Editing an antibody Fv against a HicB-like antitoxin

The target is a HicB-like antitoxin domain-containing protein from the PVC group, or possibly one domain of it: MMSEYIEEEIIVHPIHGMQLSEGYIRKDNSKGFLGCLPGFMPAAGKTIEEVRARLEQAAKRYYGDDVVVDVAPRALAS

The starting binder is an antibody Fv with these heavy and light variable domains: VH: EVQLQQSGADLVKPGASVKLSCTASGFSITYYLIHWVKQRPEQGLEWIGRIFSGLGSTKYDPKFQGKATITTDTSSNTAYLQLSSLTSEDTAVYYCASILFDLEHLMAYWGQGTSVTVSS VL: DIQMTQSPASLSASVGETVTITCRASGNIYNRLAWYQQKQGKSPQLLVYSASNLADGVPSRFSGSGSGTQYSLKINSLQPEDFGSYYCQHINVNYNTFGGGTKLEIK

Computed backbone of the complex, before any changes:
Amino acid sequence: MMSEYIEEEIIVHPIHGMQLSEGYIRKDNSKGFLGCLPGFMPAAGKTIEEVRARLEQAAKRYYGDDVVVDVAPRALAS
Amino acid sequence: EVQLQQSGADLVKPGASVKLSCTASGFSITYYLIHWVKQRPEQGLEWIGRIFSGLGSTKYDPKFQGKATITTDTSSNTAYLQLSSLTSEDTAVYYCASILFDLEHLMAYWGQGTSVTVSS
Amino acid sequence: DIQMTQSPASLSASVGETVTITCRASGNIYNRLAWYQQKQGKSPQLLVYSASNLADGVPSRFSGSGSGTQYSLKINSLQPEDFGSYYCQHINVNYNTFGGGTKLEIK
């Protein structure tokens, strides 16, 4: 059964001792997804991958090309 | 266009608490880091802390742990700074700010500041 | 956490002079440094980000430079509107640190 509300965790891999950034991708009621990395303009897209790629472009422009943005399901509390 | 509108000046007594507001327009507050910054008269800028309200994540400078509490109300698109147990050291202008990158430029949006005066 | 040491604390100069303000970080900040101008009674205004990029609308007489732990703001040919206070800031999504500030006054 697919939830109407999907939340994904965004992980920015570190550059030279940078802390990992927390972010999210959530389903937007406008038939798409909205992604937020702290310190960046939000990104929209029709798919999670489109949003991830737009956020990665922003992160690479700001932090440098050796940064990547990964998306994973939100971790469950232990 | 993003704008940050802060609450008006406060005159308060020592030992009281005050809650300052910062209302965003043009965008949902859930998308931004909101920072709070203190500036005592004729002094420099001091970072208090920030909130990423989309995840409810807060960070504080250790000097302000226990003094400051940063919250948001997403329904009113407003961030708050609460200062407790006020002393004369808390007399300052308090700014809210959001700093973000849009693919080309870093943008910094600052509220106009709120003056808090603590006097007997 | 990173500490920012800004110098000088105050500086007197005449219109037309060139001045340099410096910030030293306690560790490598990878050019994640901004410079702000603050005029009396007003909010800070962004001048430079990522160490060397001018913000929109900032005159070209302002320039930022540096890397690693050492950064500078240079103001060529000072104008009357350039007098005020200047701050560097290490920008980090988890915490931020301002330099102590430099008050730039008319000689």

The site is mostly loop, including target Leu20 to Glu22 and Leu37 to Pro42, with Tyr24 and Cys36 contributed by strands and Ala58, Arg61, Tyr62 and Tyr63 by a helix. At the outset, heavy CDR-H3 lies against the second loop and the helix, CDR-H1 and CDR-H2 cover the area around target Tyr24 and Pro38, and the light chain reaches target His16, Pro38 and Tyr63.

Binder residues are marked heavy or light and numbered sequentially along each chain. Every structure and every effect on binding here is computed, not measured.

The first step is heavy F101W, and given this edit, predicted binding drops. In CDR-H3, heavy Phe101 makes backbone-to-backbone hydrogen bonds with target Gly39 and Met41 while packing against Phe40, Ala58, Arg61 and Tyr62. The tryptophan variant cannot be placed reliably, so there are no new contacts to read. The indole may be too large for the space between loop and helix. The starting design remains the current lead.

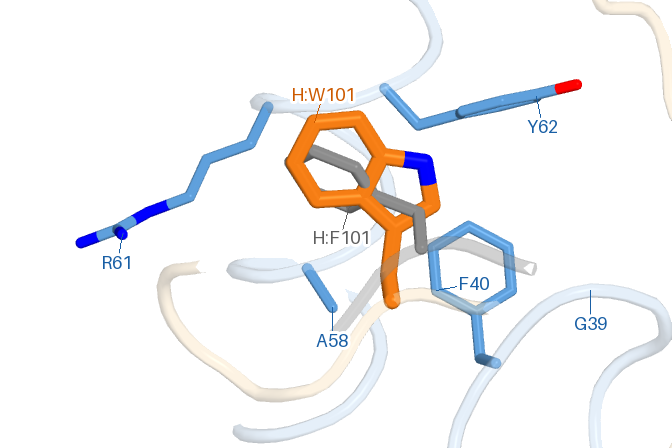
Heavy F101W, with the old side chain gray, the new one orange, and target Gly39, Phe40, Ala58, Arg61 and Tyr62 blue. Dashes in these pictures mark polar contacts in a single prediction; some don't hold up in repeat predictions, and the text doesn't count them.

After heavy L103G, the binder is predicted to bind more tightly. The leucine, also in CDR-H3, rests against target Gln57 and Ala58. Glycine gives up that packing and makes a backbone hydrogen bond to target Arg61. Plausibly, losing the side chain lets the loop turn its main chain toward the helix. This design becomes the current lead.

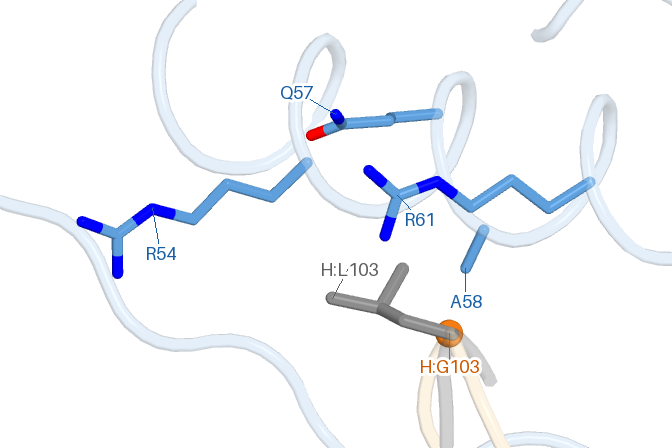
Heavy L103G beside target Arg54, Gln57, Ala58 and Arg61.

Carrying heavy F52W and light Y30K, the binder is expected to attach less firmly. Heavy Phe52 in CDR-H2 covers target Tyr24, Cys36 and Pro38, and tryptophan extends that footprint to Gly23 and Leu37. In CDR-L1, light Tyr30 packs against target His16 and hydrogen-bonds to its backbone, whereas lysine only grazes target Asp66. Either edit could be responsible, and neither is kept.

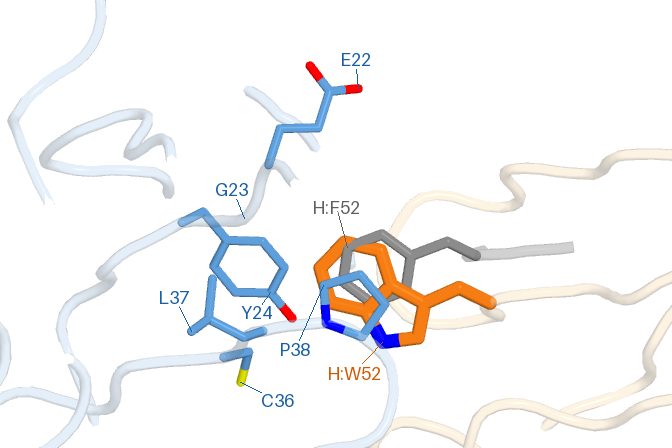
Heavy F52W with target Gly23, Tyr24, Cys36, Leu37 and Pro38.

For heavy L33E, the affinity prediction points down. This CDR-H1 position touches target Pro38 before and after, but the surroundings shift. Heavy Tyr32 gains target Gly39 and Phe40, while heavy Leu100, Phe101 and Asp102 all lose their hold on target Met41. A carboxylate is probably a poor neighbour for the nonpolar proline ring, and accommodating it may displace CDR-H3. Leucine stays.

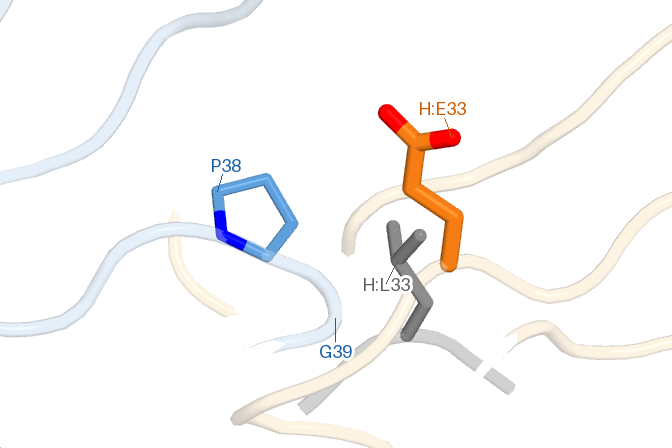
Heavy L33E next to target Pro38 and Gly39.

Modelled binding falls with the next step, heavy L100Q. The CDR-H3 leucine lies against target Met41, but glutamine only brushes Gly39, and the backbone hydrogen bond between heavy Phe101 and target Met41 disappears. The inference is that hydrophobic packing here steadies the backbone pairing next door. The current lead is unchanged.

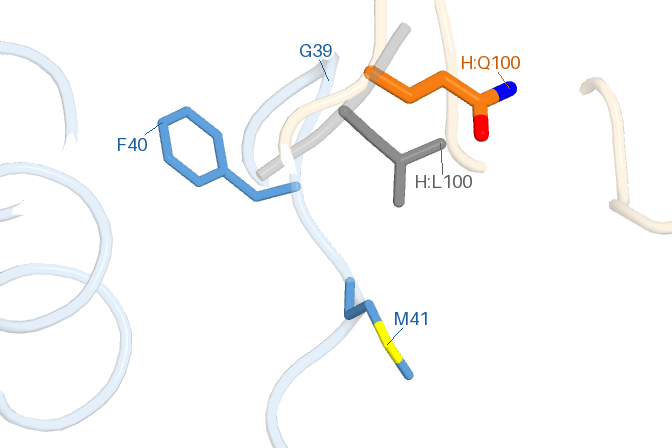
Heavy L100Q alongside target Gly39, Phe40 and Met41.

After heavy F101Y and light N94V, the binder is expected to bind much more loosely. Tyrosine keeps the packing against target Phe40, Arg61 and Tyr62 and the backbone bond to Gly39, but loses the one to Met41. In CDR-L3, valine replaces the hydrogen bond from light Asn94 to target Ser21 with simple packing. Both positions give up a polar interaction, so the cost cannot be assigned to either, and both edits are dropped.

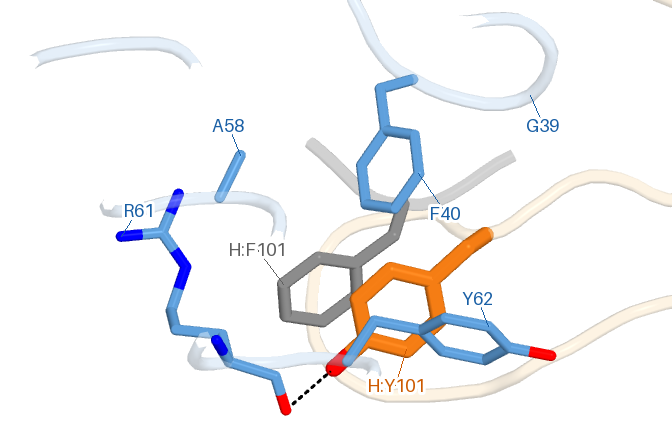
Heavy F101Y among target Gly39, Phe40, Ala58, Arg61 and Tyr62.

Carrying light V93L, the binder is predicted to attach about as firmly as before. The CDR-L3 valine touches target Pro38, while leucine reaches Ser21, Phe40 and Tyr63 and makes a backbone hydrogen bond to Tyr63. Elsewhere, light Ile91 gains a backbone hydrogen bond to target Tyr62, but heavy Leu106 loses its packing on that residue. The gains and losses may cancel, and the current lead keeps valine.

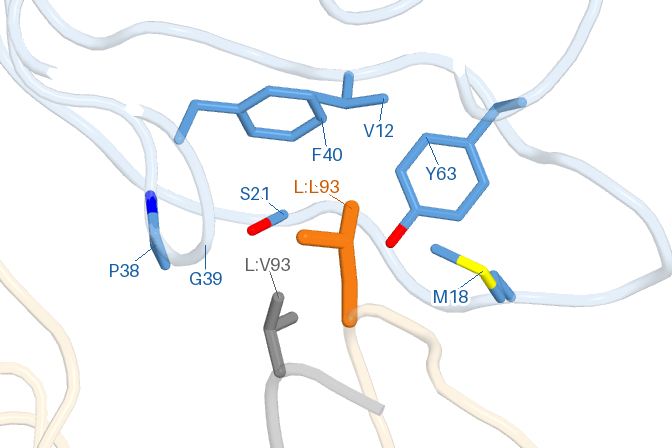
Light V93L with target Ser21, Pro38, Phe40 and Tyr63.

For heavy L106T, computed affinity goes down. Heavy Leu106 in CDR-H3 leans on target Tyr62, which threonine scarcely reaches. A shorter, more polar side chain probably covers the aromatic ring less well, and the edit is set aside.

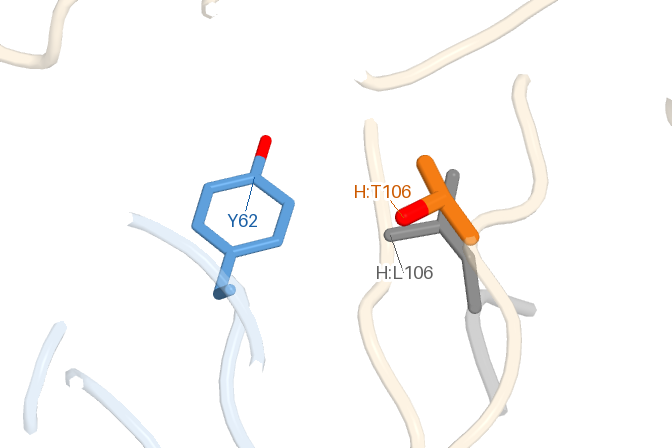
Heavy L106T beside target Tyr62.

Given heavy L33Y and heavy G54I, predicted binding drops sharply. In the current lead, heavy Leu33 sits on target Pro38, and heavy Gly54 in CDR-H2 just skims target Tyr24 and Arg26. The variant has no trustworthy bound arrangement, so contacts cannot explain the result. Both edits add bulk, which makes crowding a reasonable guess. Neither goes forward.

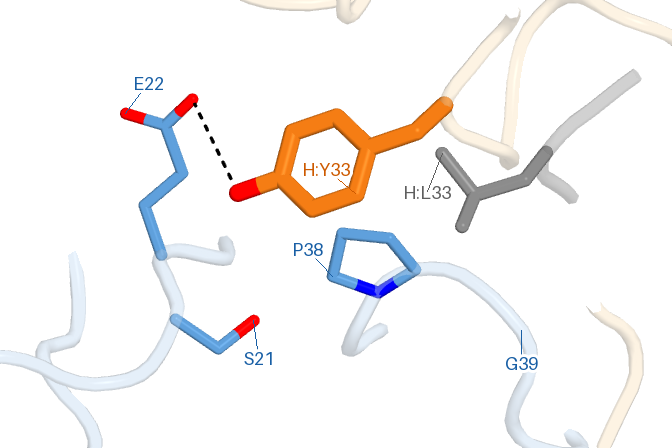
Heavy L33Y with target Ser21, Glu22, Pro38 and Gly39.

After heavy F52Y and light I91V, the binder is predicted to bind more loosely. Tyrosine retains target Tyr24 and Pro38 but loses Cys36, while light residue 91 in CDR-L3 stays at the fringe of target Tyr62 either way. The added hydroxyl may sit badly on this largely nonpolar patch, although the step does not separate the edits. The current lead stands.

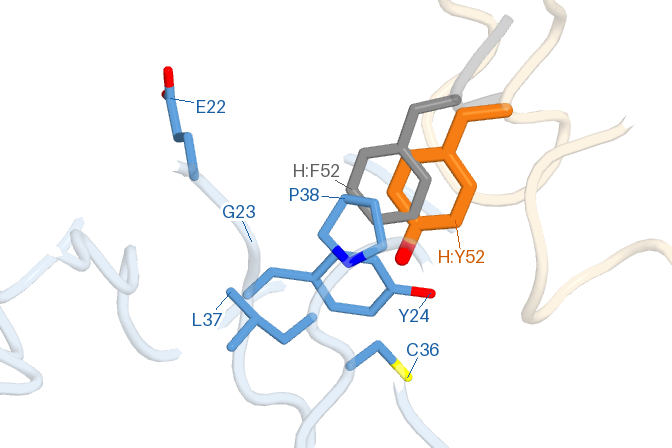
Heavy F52Y near target Tyr24, Cys36 and Pro38.

Carrying heavy L55Y and light I91L, the binder is expected to attach more firmly. Heavy Leu55 in CDR-H2 packs against target Gly23 and Tyr24. Tyrosine lies against Glu22 and Tyr24 and adds a hydrogen bond to target Glu9, as suits a ring with a polar tip. Target Glu22 also gains a salt bridge from heavy Arg50, a hydrogen bond from heavy Ser57 and packing from heavy Phe52.

Light Leu91 hardly touches target Tyr62, like the isoleucine before it, and light Arg32 loses target Tyr63. The contacts suggest a better-seated CDR-H2, but the improvement belongs to the pair. Both edits join heavy L103G in the current lead.

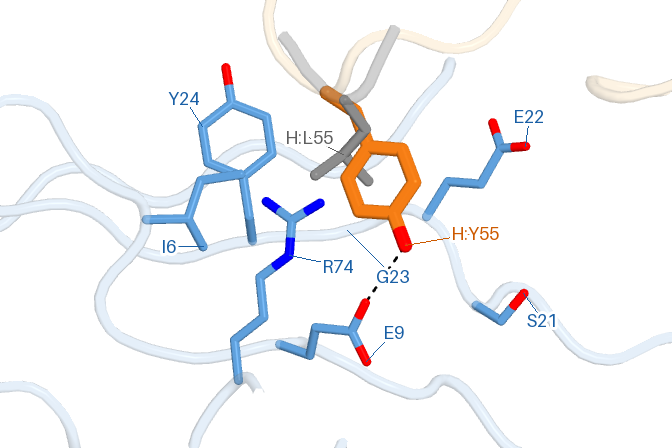
Heavy L55Y with target Glu9, Glu22, Gly23 and Tyr24.

For heavy Y55N with heavy I99Q, the affinity prediction is far lower. Asparagine keeps target Tyr24 but loses Glu9 and Glu22. At heavy position 99 in CDR-H3, isoleucine grazes target Gly39, and glutamine grazes Gly39 and Tyr62. CDR-H1 also loses contacts with target Tyr24, Leu34 and Pro42, while light Arg32 gains target Leu20 and Tyr63. This looks like a broader shift of the Fv, which either edit might cause. Both are discarded.

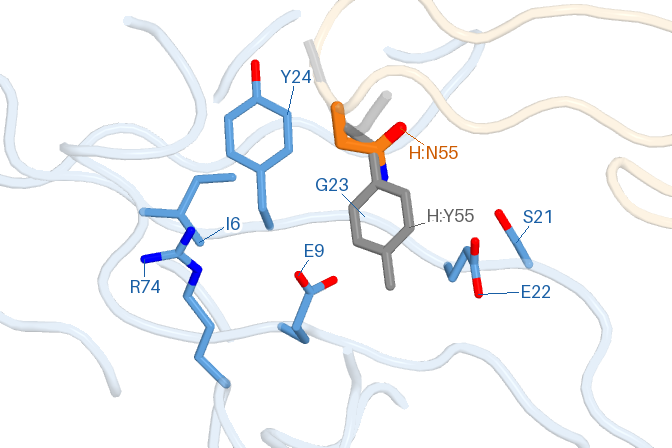
Heavy Y55N near target Glu9, Glu22 and Tyr24.

Given heavy Y55G alone, modelled binding declines. Glycine loses the hydrogen bond to target Glu9 and has only slight contact with Glu22 and Tyr24. A salt bridge from heavy Lys59 to target Glu22 also goes, as does the packing of light Val93 on target Pro38. This step isolates the tyrosine and indicates that its side chain contributes, perhaps partly by positioning its neighbours. It stays in the current lead.

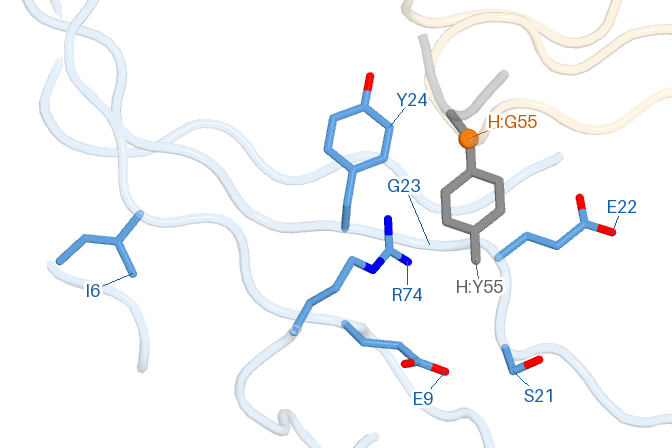
Heavy Y55G with target Glu9, Glu22 and Tyr24.

After heavy S57L, the binder is expected to hold on more loosely. The CDR-H2 serine hydrogen-bonds to target Glu22, whereas leucine only packs against it. The heavy Lys59 salt bridge is lost too, along with hydrogen bonds from heavy Tyr55 to target Glu9 and from heavy Thr30 to target Tyr24. A larger, greasy side chain beside the carboxylate probably disrupts the polar network. Serine is retained.

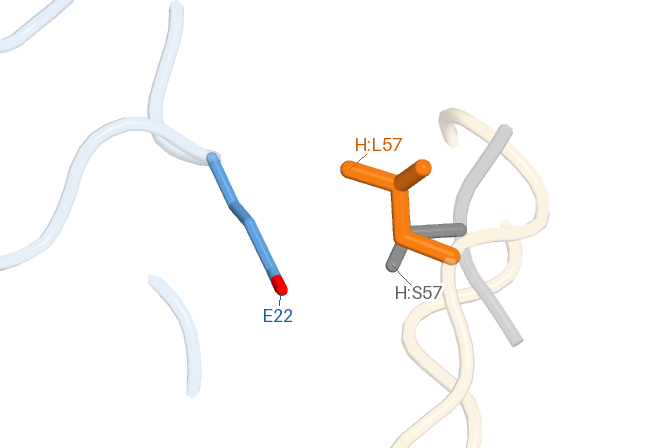
Heavy S57L next to target Glu22.

Carrying light S50P, the binder is predicted to attach far less firmly. This CDR-L2 position makes only glancing contact with target Tyr62 in either form, so local contacts do not explain the drop. Farther away, heavy Arg50 loses its salt bridge to target Glu22, heavy Thr30 loses its bond to target Tyr24, and heavy Tyr32 moves from target Pro42 to Gly39 and Phe40. Proline may distort the loop and alter how the Fv sits. The edit is not kept.

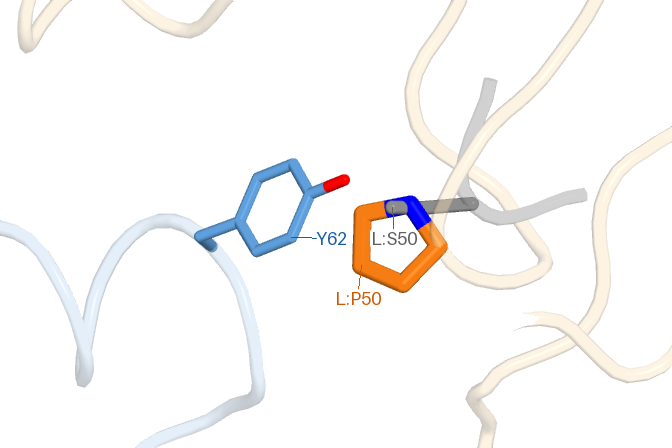
Light S50P beside target Tyr62.

For light Y30N, computed affinity is about level. In the current lead, the tyrosine packs against target His16, while asparagine finds no stable partner on the target. Heavy Tyr32 meanwhile picks up target Met41. Either the His16 contact is worth little or that gain offsets it, and the current lead keeps tyrosine.

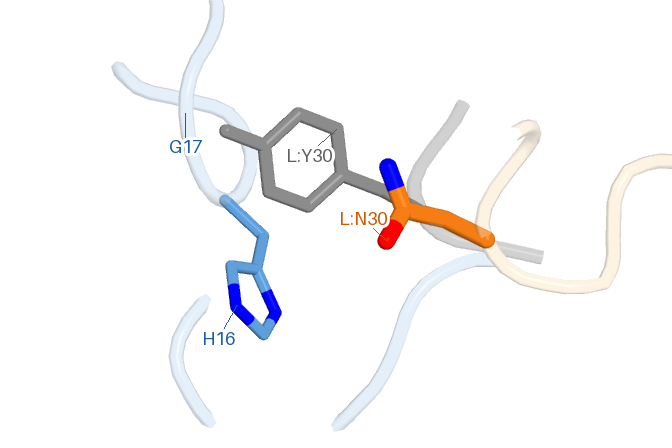
Light Y30N with target His16 and Gly17.

The best design overall carries heavy L55Y, heavy L103G and light I91L: VH: EVQLQQSGADLVKPGASVKLSCTASGFSITYYLIHWVKQRPEQGLEWIGRIFSGYGSTKYDPKFQGKATITTDTSSNTAYLQLSSLTSEDTAVYYCASILFDGEHLMAYWGQGTSVTVSS VL: DIQMTQSPASLSASVGETVTITCRASGNIYNRLAWYQQKQGKSPQLLVYSASNLADGVPSRFSGSGSGTQYSLKINSLQPEDFGSYYCQHLNVNYNTFGGGTKLEIK

It is predicted to bind far better than the starting design, with moderate confidence in the modelled interface.

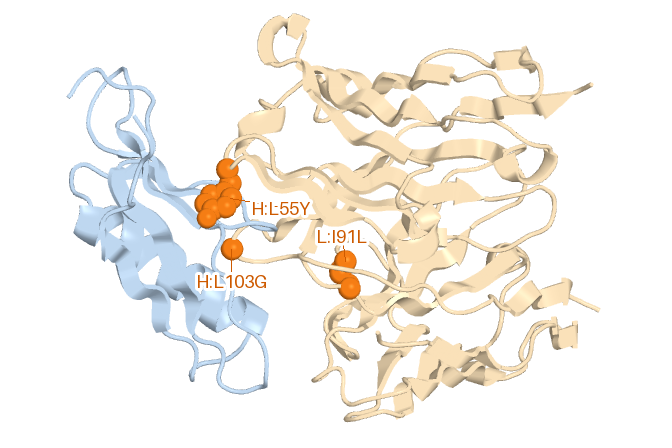
The whole final complex, with the target pale blue, the binder pale orange and the side chains that differ from the start as orange spheres.

The predictions favor a binder whose CDR-H3 pairs its backbone with target Gly39 and Met41 and surrounds that pairing with hydrophobic side chains. That means phenylalanine at heavy 101, leucine at heavy 100 against target Met41, and leucine at heavy 106 against target Tyr62. At heavy 103 they prefer glycine to leucine, with the backbone bonding to target Arg61.

Over target Pro38 and Cys36, they favor nonpolar residues of the existing size, heavy Leu33 and Phe52. The acidic patch takes polar partners: heavy Tyr55 reaching target Glu9 while covering Tyr24, and heavy Arg50, Ser57 and Lys59 around target Glu22. Light positions 30 and 93 appear more tolerant, accepting asparagine and leucine respectively.

By these predictions, the things to avoid are polar or charged replacements for the leucines at heavy 33, 100 and 106, tryptophan at heavy 101, loss of the ring at heavy 55, leucine at heavy 57 and proline at light 50. Larger aromatics at heavy 33 and 52 and tyrosine at heavy 101 also look unfavorable, though each appears only alongside another edit.